Interviewer: This site on the DUF1508 domain-containing protein from the Rhizobium/Agrobacterium group is largely helical, with greasy side chains beside charged ones. How does a nanobody cover the former while satisfying the latter?

The target sequence: MSSLSGYETHEGLSVRVEIFQIAGTDHWWLEVIDTNGRLTRWDAPFASEKDAYLEFCATVVIEGMREFTQ

The starting nanobody: QVQLQESGGGLVQAGGSLRLSCAASGNIDGDNLMGWYRQAPGKERELVASITSSGSINYADSVKGRFTISRDNAKNTVYLQMNSLKPEDTAVYYCAAIILDDDDDDSLKEGYSDYWGQGTQVTVSS

The two are predicted to dock like this:
Amino acid sequence: MSSLSGYETHEGLSVRVEIFQIAGTDHWWLEVIDTNGRLTRWDAPFASEKDAYLEFCATVVIEGMREFTQ
Amino acid sequence: QVQLQESGGGLVQAGGSLRLSCAASGNIDGDNLMGWYRQAPGKERELVASITSSGSINYADSVKGRFTISRDNAKNTVYLQMNSLKPEDTAVYYCAAIILDDDDDDSLKEGYSDYWGQGTQVTVSS
Repeated sequence: MSSLSGYETHEGLSVRVEIFQIAGTDHWWLEVIDTNGRLTRWDAPFASEKDAYLEFCATVVIEGMREFTQ
Repeated sequence: QVQLQESGGGLVQAGGSLRLSCAASGNIDGDNLMGWYRQAPGKERELVASITSSGSINYADSVKGRFTISRDNAKNTVYLQMNSLKPEDTAVYYCAAIILDDDDDDSLKEGYSDYWGQGTQVTVSS
């Protein structure tokens, strides 16, 4: 579990961001879980934990937190 | 301060191709993501393609296999090759950059800046 994982609050909404590496791989994965347990998962891995975090930030900036709660 | 300049938009017939370019000027050192986002009239802005400085790529499902994003880090420029264009690809295409702050403190992970181009119109006629 990356140190970049944790709770994120934007636009008055909160989600849990999970950035993790599967053992034996160099690939990082991104999942976002809203307060109702709705899971958003990216289907392709990232080269680094920072790349995964950048994708989360991009989603918030472009589409907003509501992307995770619908 | 970062400025983004898009180019390459225009009018093209269905089945045609266009190549968009986005050049970043200013300080974009550090981990960043650059990409293309589009907004059609009456619709919300959506991801088209993005690429990080370390090479991680993301595409919207609707463009996979037709669009290719690439990046020249020496020029701080991203390119979007759009093939097999369809009328539903008609939109204003925006270049964006998201740059993580150059800070050693991991507790400041929310320290990022976002920058946007003015947009370039892509119109695909049937």

Designer: We can follow that through mutations, each step compared with the reference, the best design so far. All structures and binding effects here are computed, not measured. Numbering runs sequentially along each chain, with no antibody scheme.

Interviewer: Would S107G, in the binder's CDR3, be a step backward?

Designer: More like standing still, by prediction. Serine has no lasting contact, and glycine only grazes target S3, so little seems at stake. The reference stays.

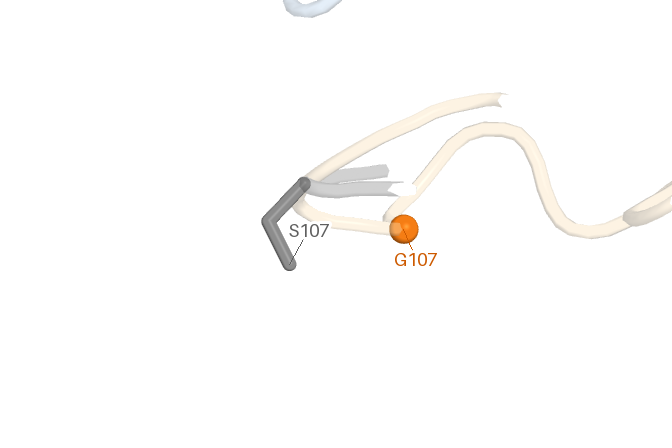
S107G, with the old binder laid onto the new pose and no target residue near enough to draw; close-ups show old side chains gray, new ones orange and target residues blue. These views use one predicted model apiece and draw its polar contacts as dashes; the text follows the consensus of the predictions, so the two can differ.

Interviewer: Briefly, how does D106Q next door change binding?

Designer: It leaves predicted binding as is. Aspartate brushes target S3 and glutamine finds no stable partner, so the charge appears dispensable here. We keep D106.

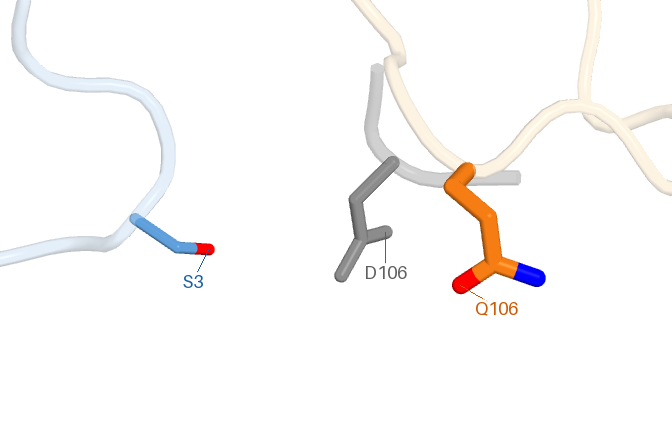
D106Q, with target S3.

Interviewer: Is K109S, also in CDR3, expected to enhance or reduce affinity?

Designer: Neither, so it is not adopted. Lysine rests against target L4 and hydrogen-bonds to the S5 backbone, while its own backbone bonds to Y53. Serine holds none of these, which suggests they contribute little.

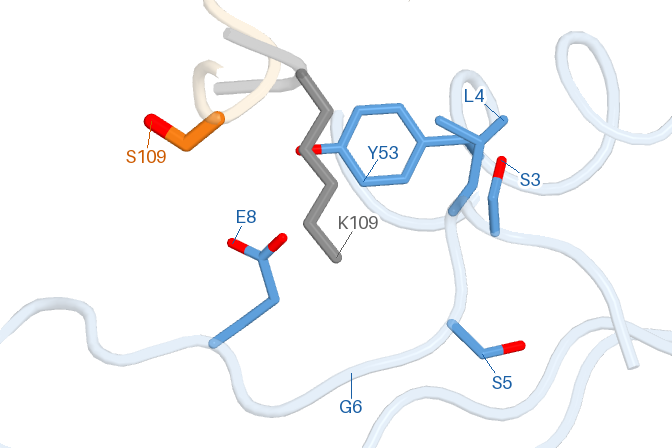
K109S, with target S3, L4, S5, G6, E8 and Y53.

Interviewer: Does a variant with L33Y in CDR1, plus S50L and S56K in CDR2, lose affinity?

Designer: Yes, predicted affinity falls sharply, and it is dropped. In the reference, L33 lies against target L54 and A58, S50 skims E55, and S56 hydrogen-bonds to D51 and the A47 backbone. Three larger side chains may crowd this surface, but the variant has no reliable pose, and no single mutation can be blamed.

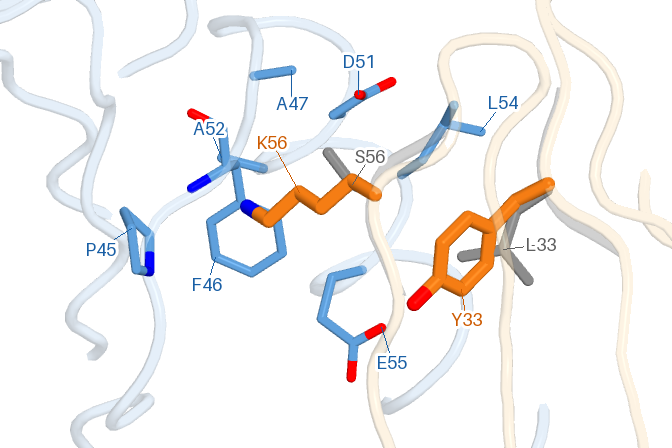
L33Y and S56K, with the variant laid onto the earlier design's pose, beside target P45, F46, A47, D51, A52, L54 and E55.

Interviewer: With S56P alone, is the binder worse than the reference?

Designer: Yes, it is predicted to bind worse, so serine stays. Proline loses both hydrogen bonds and only brushes target D51. It has neither a hydroxyl nor a backbone NH to donate, which probably explains the cost.

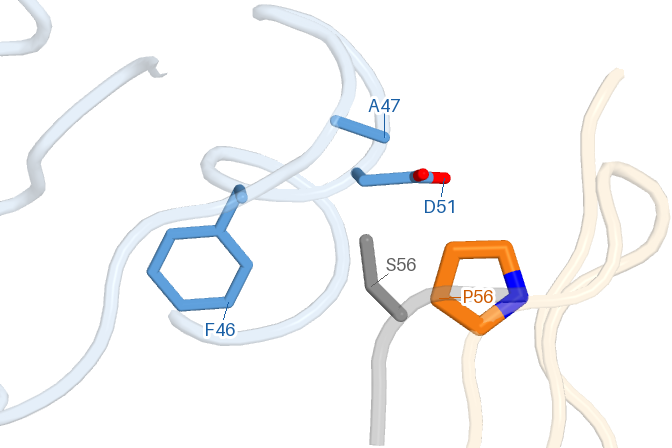
S56P, with target F46, A47 and D51.

Interviewer: Would D31S in CDR1, S54D in CDR2 and L100F in CDR3 together be a step backward?

Designer: Yes, modelled binding worsens, and we discard them. Beforehand, D31 forms a salt bridge with target K50, S54 hydrogen-bonds to D51, and L100 nestles against K50, Y53 and L54. Removing a charge pair and placing an acid near D51 could both hurt, but the new pose is too uncertain to say.

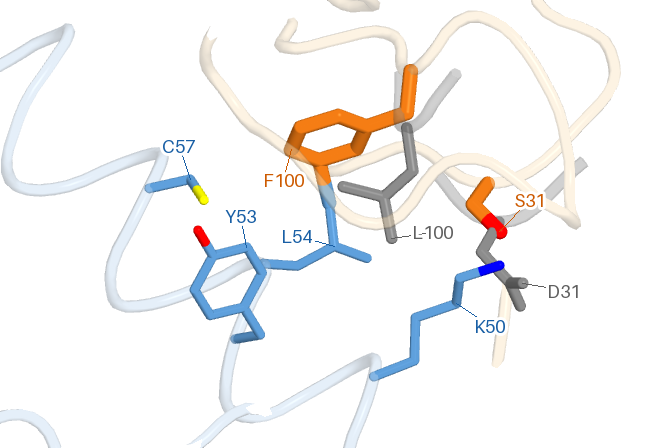
L100F and D31S, with target K50, Y53, L54 and C57.

Interviewer: What does D114E in CDR3 do to binding?

Designer: Predicted binding is unchanged, as is the reference. Both acids lean on target V61, so the extra methylene apparently adds nothing useful.

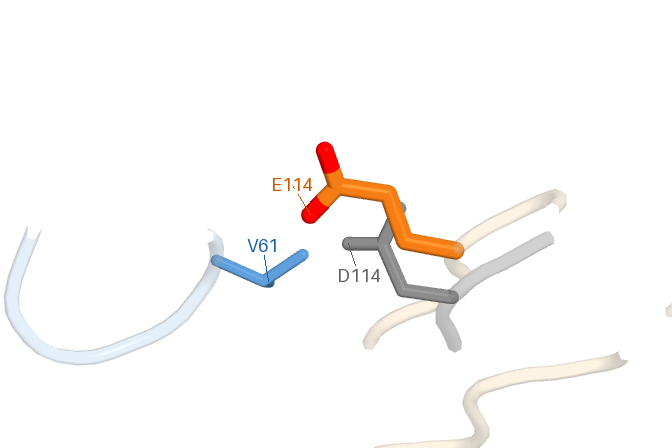
D114E, with target V61.

Interviewer: Should we expect S50R in CDR2 to raise or lower affinity?

Designer: It is expected to raise it, and becomes the reference. Serine hardly reaches target E55. Arginine forms salt bridges with E55 and E63, hydrogen-bonds to T59 and lies along A58, so its length and positive tip seem well suited to this acidic stretch. The pose also shifts: binder K64 pairs with target D43, while binder Y112 and D114 lose touch with C57 and V61, respectively.

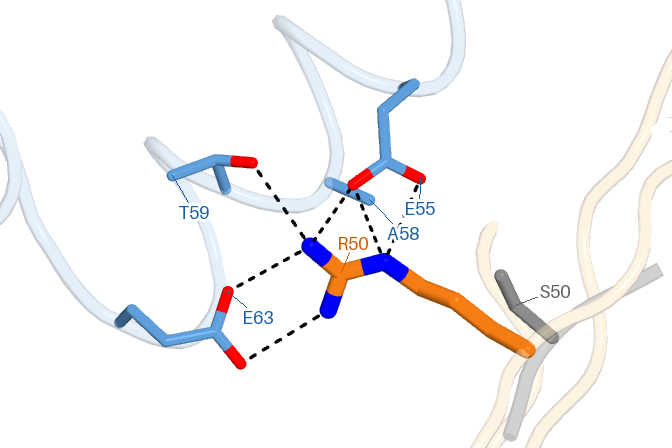
S50R, with target E55, A58, T59 and E63.

Interviewer: Is affinity lost with N32I in CDR1, plus S56Y and N58Y in CDR2?

Designer: Yes, the predicted loss is large, and none is kept. Position 32 grazes target L54 either way. Y56 gains a hydrogen bond to E55 but gives up serine's bonds to A47 and D51, while Y58 loses asparagine's bond to E55. Disrupting that polar network is a plausible cause, though the mutations are not separated.

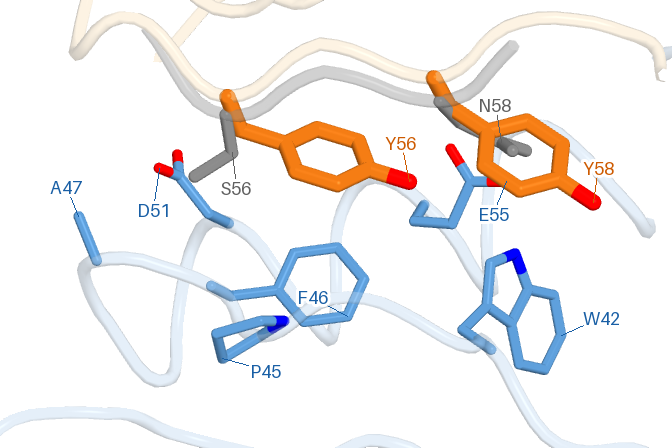
S56Y and N58Y, with target W42, P45, F46, A47, D51 and E55.

Interviewer: Does I57L in CDR2 make a worse binder than the reference?

Designer: No, it is predicted to bind about the same. Isoleucine just brushes target A44 and leucine makes no consistent contact, suggesting a peripheral position. I57 remains.

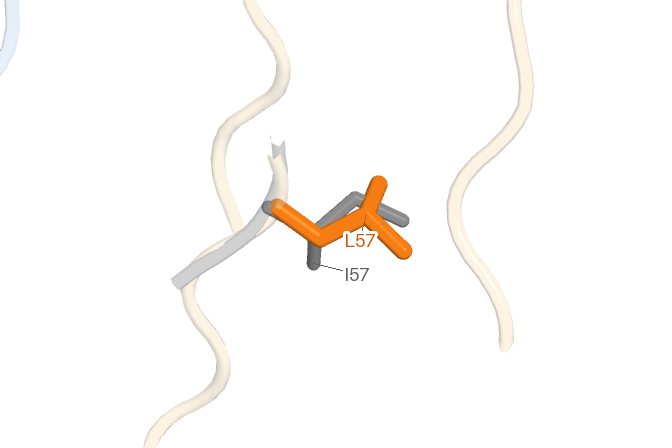
I57L, with no target residue near enough to draw.

Interviewer: Would L33G in CDR1 set the binder back?

Designer: Yes, computed binding worsens, so leucine is retained. It covers target L54 and A58, whereas glycine scarcely reaches L54 and probably leaves a hydrophobic gap. A salt bridge from binder D106 to target K50 also disappears.

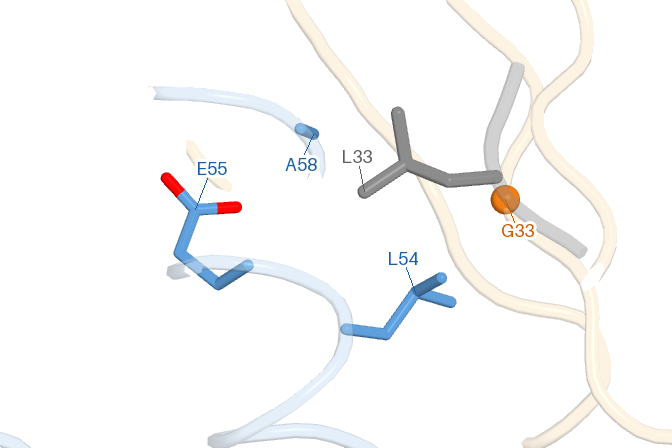
L33G, with target L54, E55 and A58.

Interviewer: How does I98M in CDR3 affect binding?

Designer: It boosts predicted binding and gives us a new reference. Isoleucine contacts target A58, V61 and I62; methionine keeps the first two and trades I62 for C57. Binder L100 also gains contact with Y53. The flexible, unbranched chain may fit the helix better, though the contacts alone do not establish why.

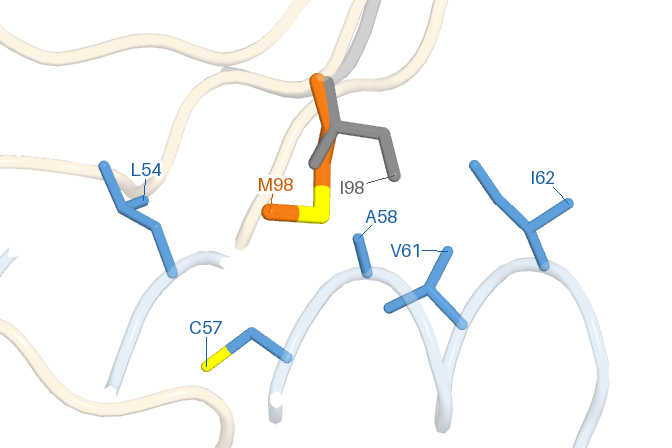
I98M, with target L54, C57, A58, V61 and I62.

Interviewer: Is S56F in CDR2 expected to enhance or reduce affinity?

Designer: To reduce it greatly, so it is set aside. The ring lies against target W42, A44, F46 and E55, but the hydrogen bonds to A47 and D51 vanish, as does binder D31's salt bridge to K50. Taken with proline, this suggests that the small serine's bonds matter more than added surface.

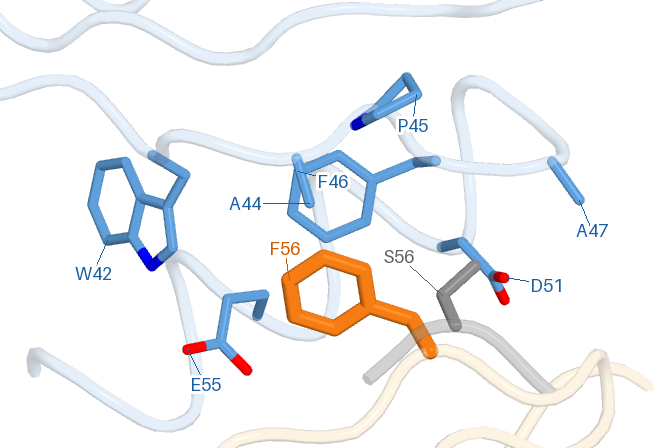
S56F, with target W42, A44, P45, F46, A47, D51 and E55.

Interviewer: Does the L108V variant, in CDR3, lose affinity?

Designer: Yes, it is predicted to, and the reference stands. Leucine sits against target H10, C57, V60 and V61, with its backbone bonded to Y53. The shorter valine has no sustained contact, and binder M98 loses V61. Leaving that mostly hydrophobic patch uncovered is the likely cost.

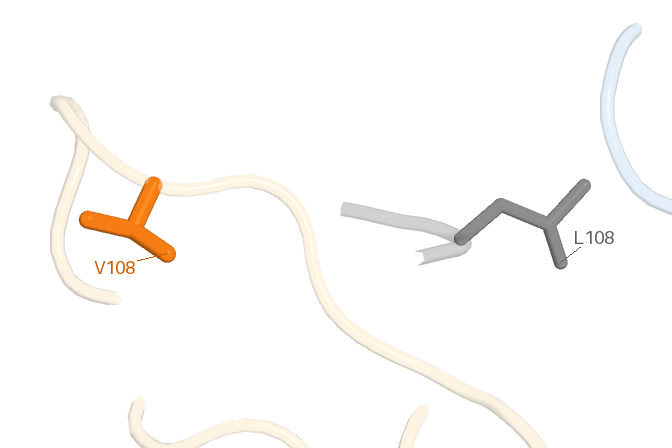
L108V, with the old binder laid onto the new pose and no target residue near enough to draw.

Interviewer: With S54G in CDR2, plus L108T and K109P in CDR3, is the binder worse than the reference?

Designer: No, it is predicted to bind better, and all three carry forward. Position 54 skims target A47 and D51 either way. T108 gives up leucine's patch, only brushing Y53 and C57. But where K109 merely grazed T9, proline settles against H10, F56, C57 and V60. Binder Y37 also gains a hydrogen bond to E63. Proline may take over the covering role that went unfilled with L108V, but credit belongs to the trio.

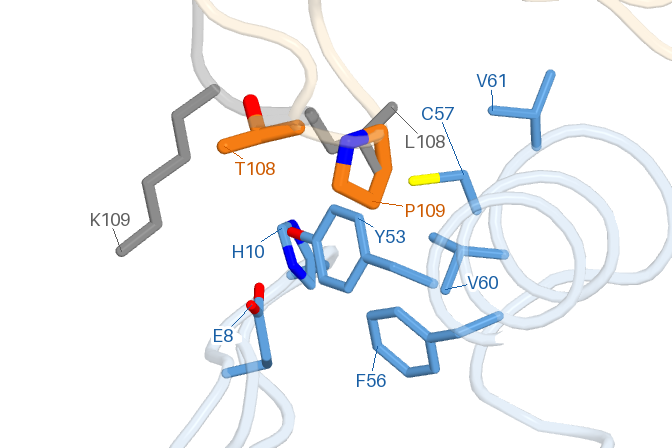
L108T and K109P, with target E8, H10, Y53, F56, C57, V60 and V61.

Interviewer: Would D31Q in CDR1, with M98Y and D114E in CDR3, be a step backward?

Designer: Yes, a large one in the predictions, so they are left out. Q31 loses the salt bridge to target K50 and the contact with L54. Y98 touches the same residues as methionine, and E114 still meets V61, but binder R50 loses A58 and Y112 loses C57. The missing charge or tyrosine's bulk could be responsible; D114E alone was neutral in an earlier design.

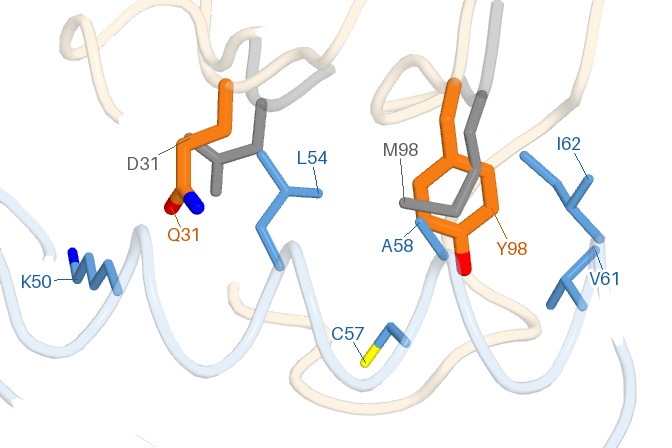
M98Y and D31Q, with target K50, L54, C57, A58, V61 and I62.

Interviewer: Which design is best overall?

Designer: The one carrying S50R, S54G, I98M, L108T and K109P. It is predicted to bind far better than the start, with a confidently modelled interface.

Its sequence: QVQLQESGGGLVQAGGSLRLSCAASGNIDGDNLMGWYRQAPGKERELVARITSGGSINYADSVKGRFTISRDNAKNTVYLQMNSLKPEDTAVYYCAAMILDDDDDDSTPEGYSDYWGQGTQVTVSS

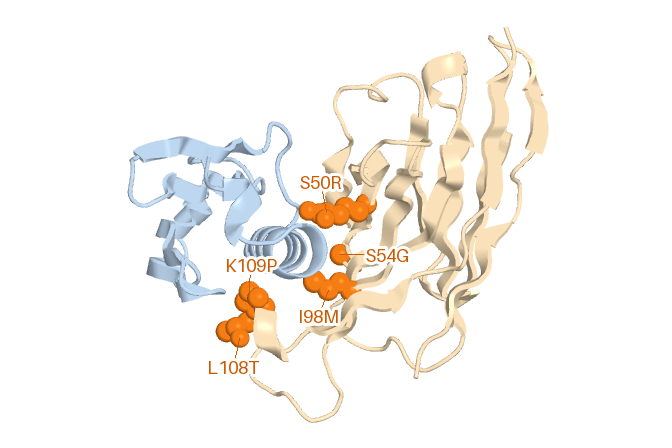
The whole final complex, target pale blue and binder pale orange, with side chains that differ from the start as orange spheres.

Interviewer: So what does this target want from a binder?

Designer: The predictions favor hydrophobic cover with polar partners around it. Binder L33 and a flexible M98 cover the helical face spanning target L54, C57, A58 and V61, while framework Y37 and W116 meet I62. The patch around target H10 and V60 appears to need a nonpolar side chain from CDR3, either L108 or, in the final combination, P109.

On the polar side, they favor a long, positive R50 reaching target E55 and E63, and a small S56 bonding to A47 and D51. Binder T52, N58 and D31 partner target D51, E55 and K50, respectively, though none is changed alone. The predictions argue against replacing serine 56 with a ring, stripping the side chain from position 33, or shortening residue 108 with nothing to take its place.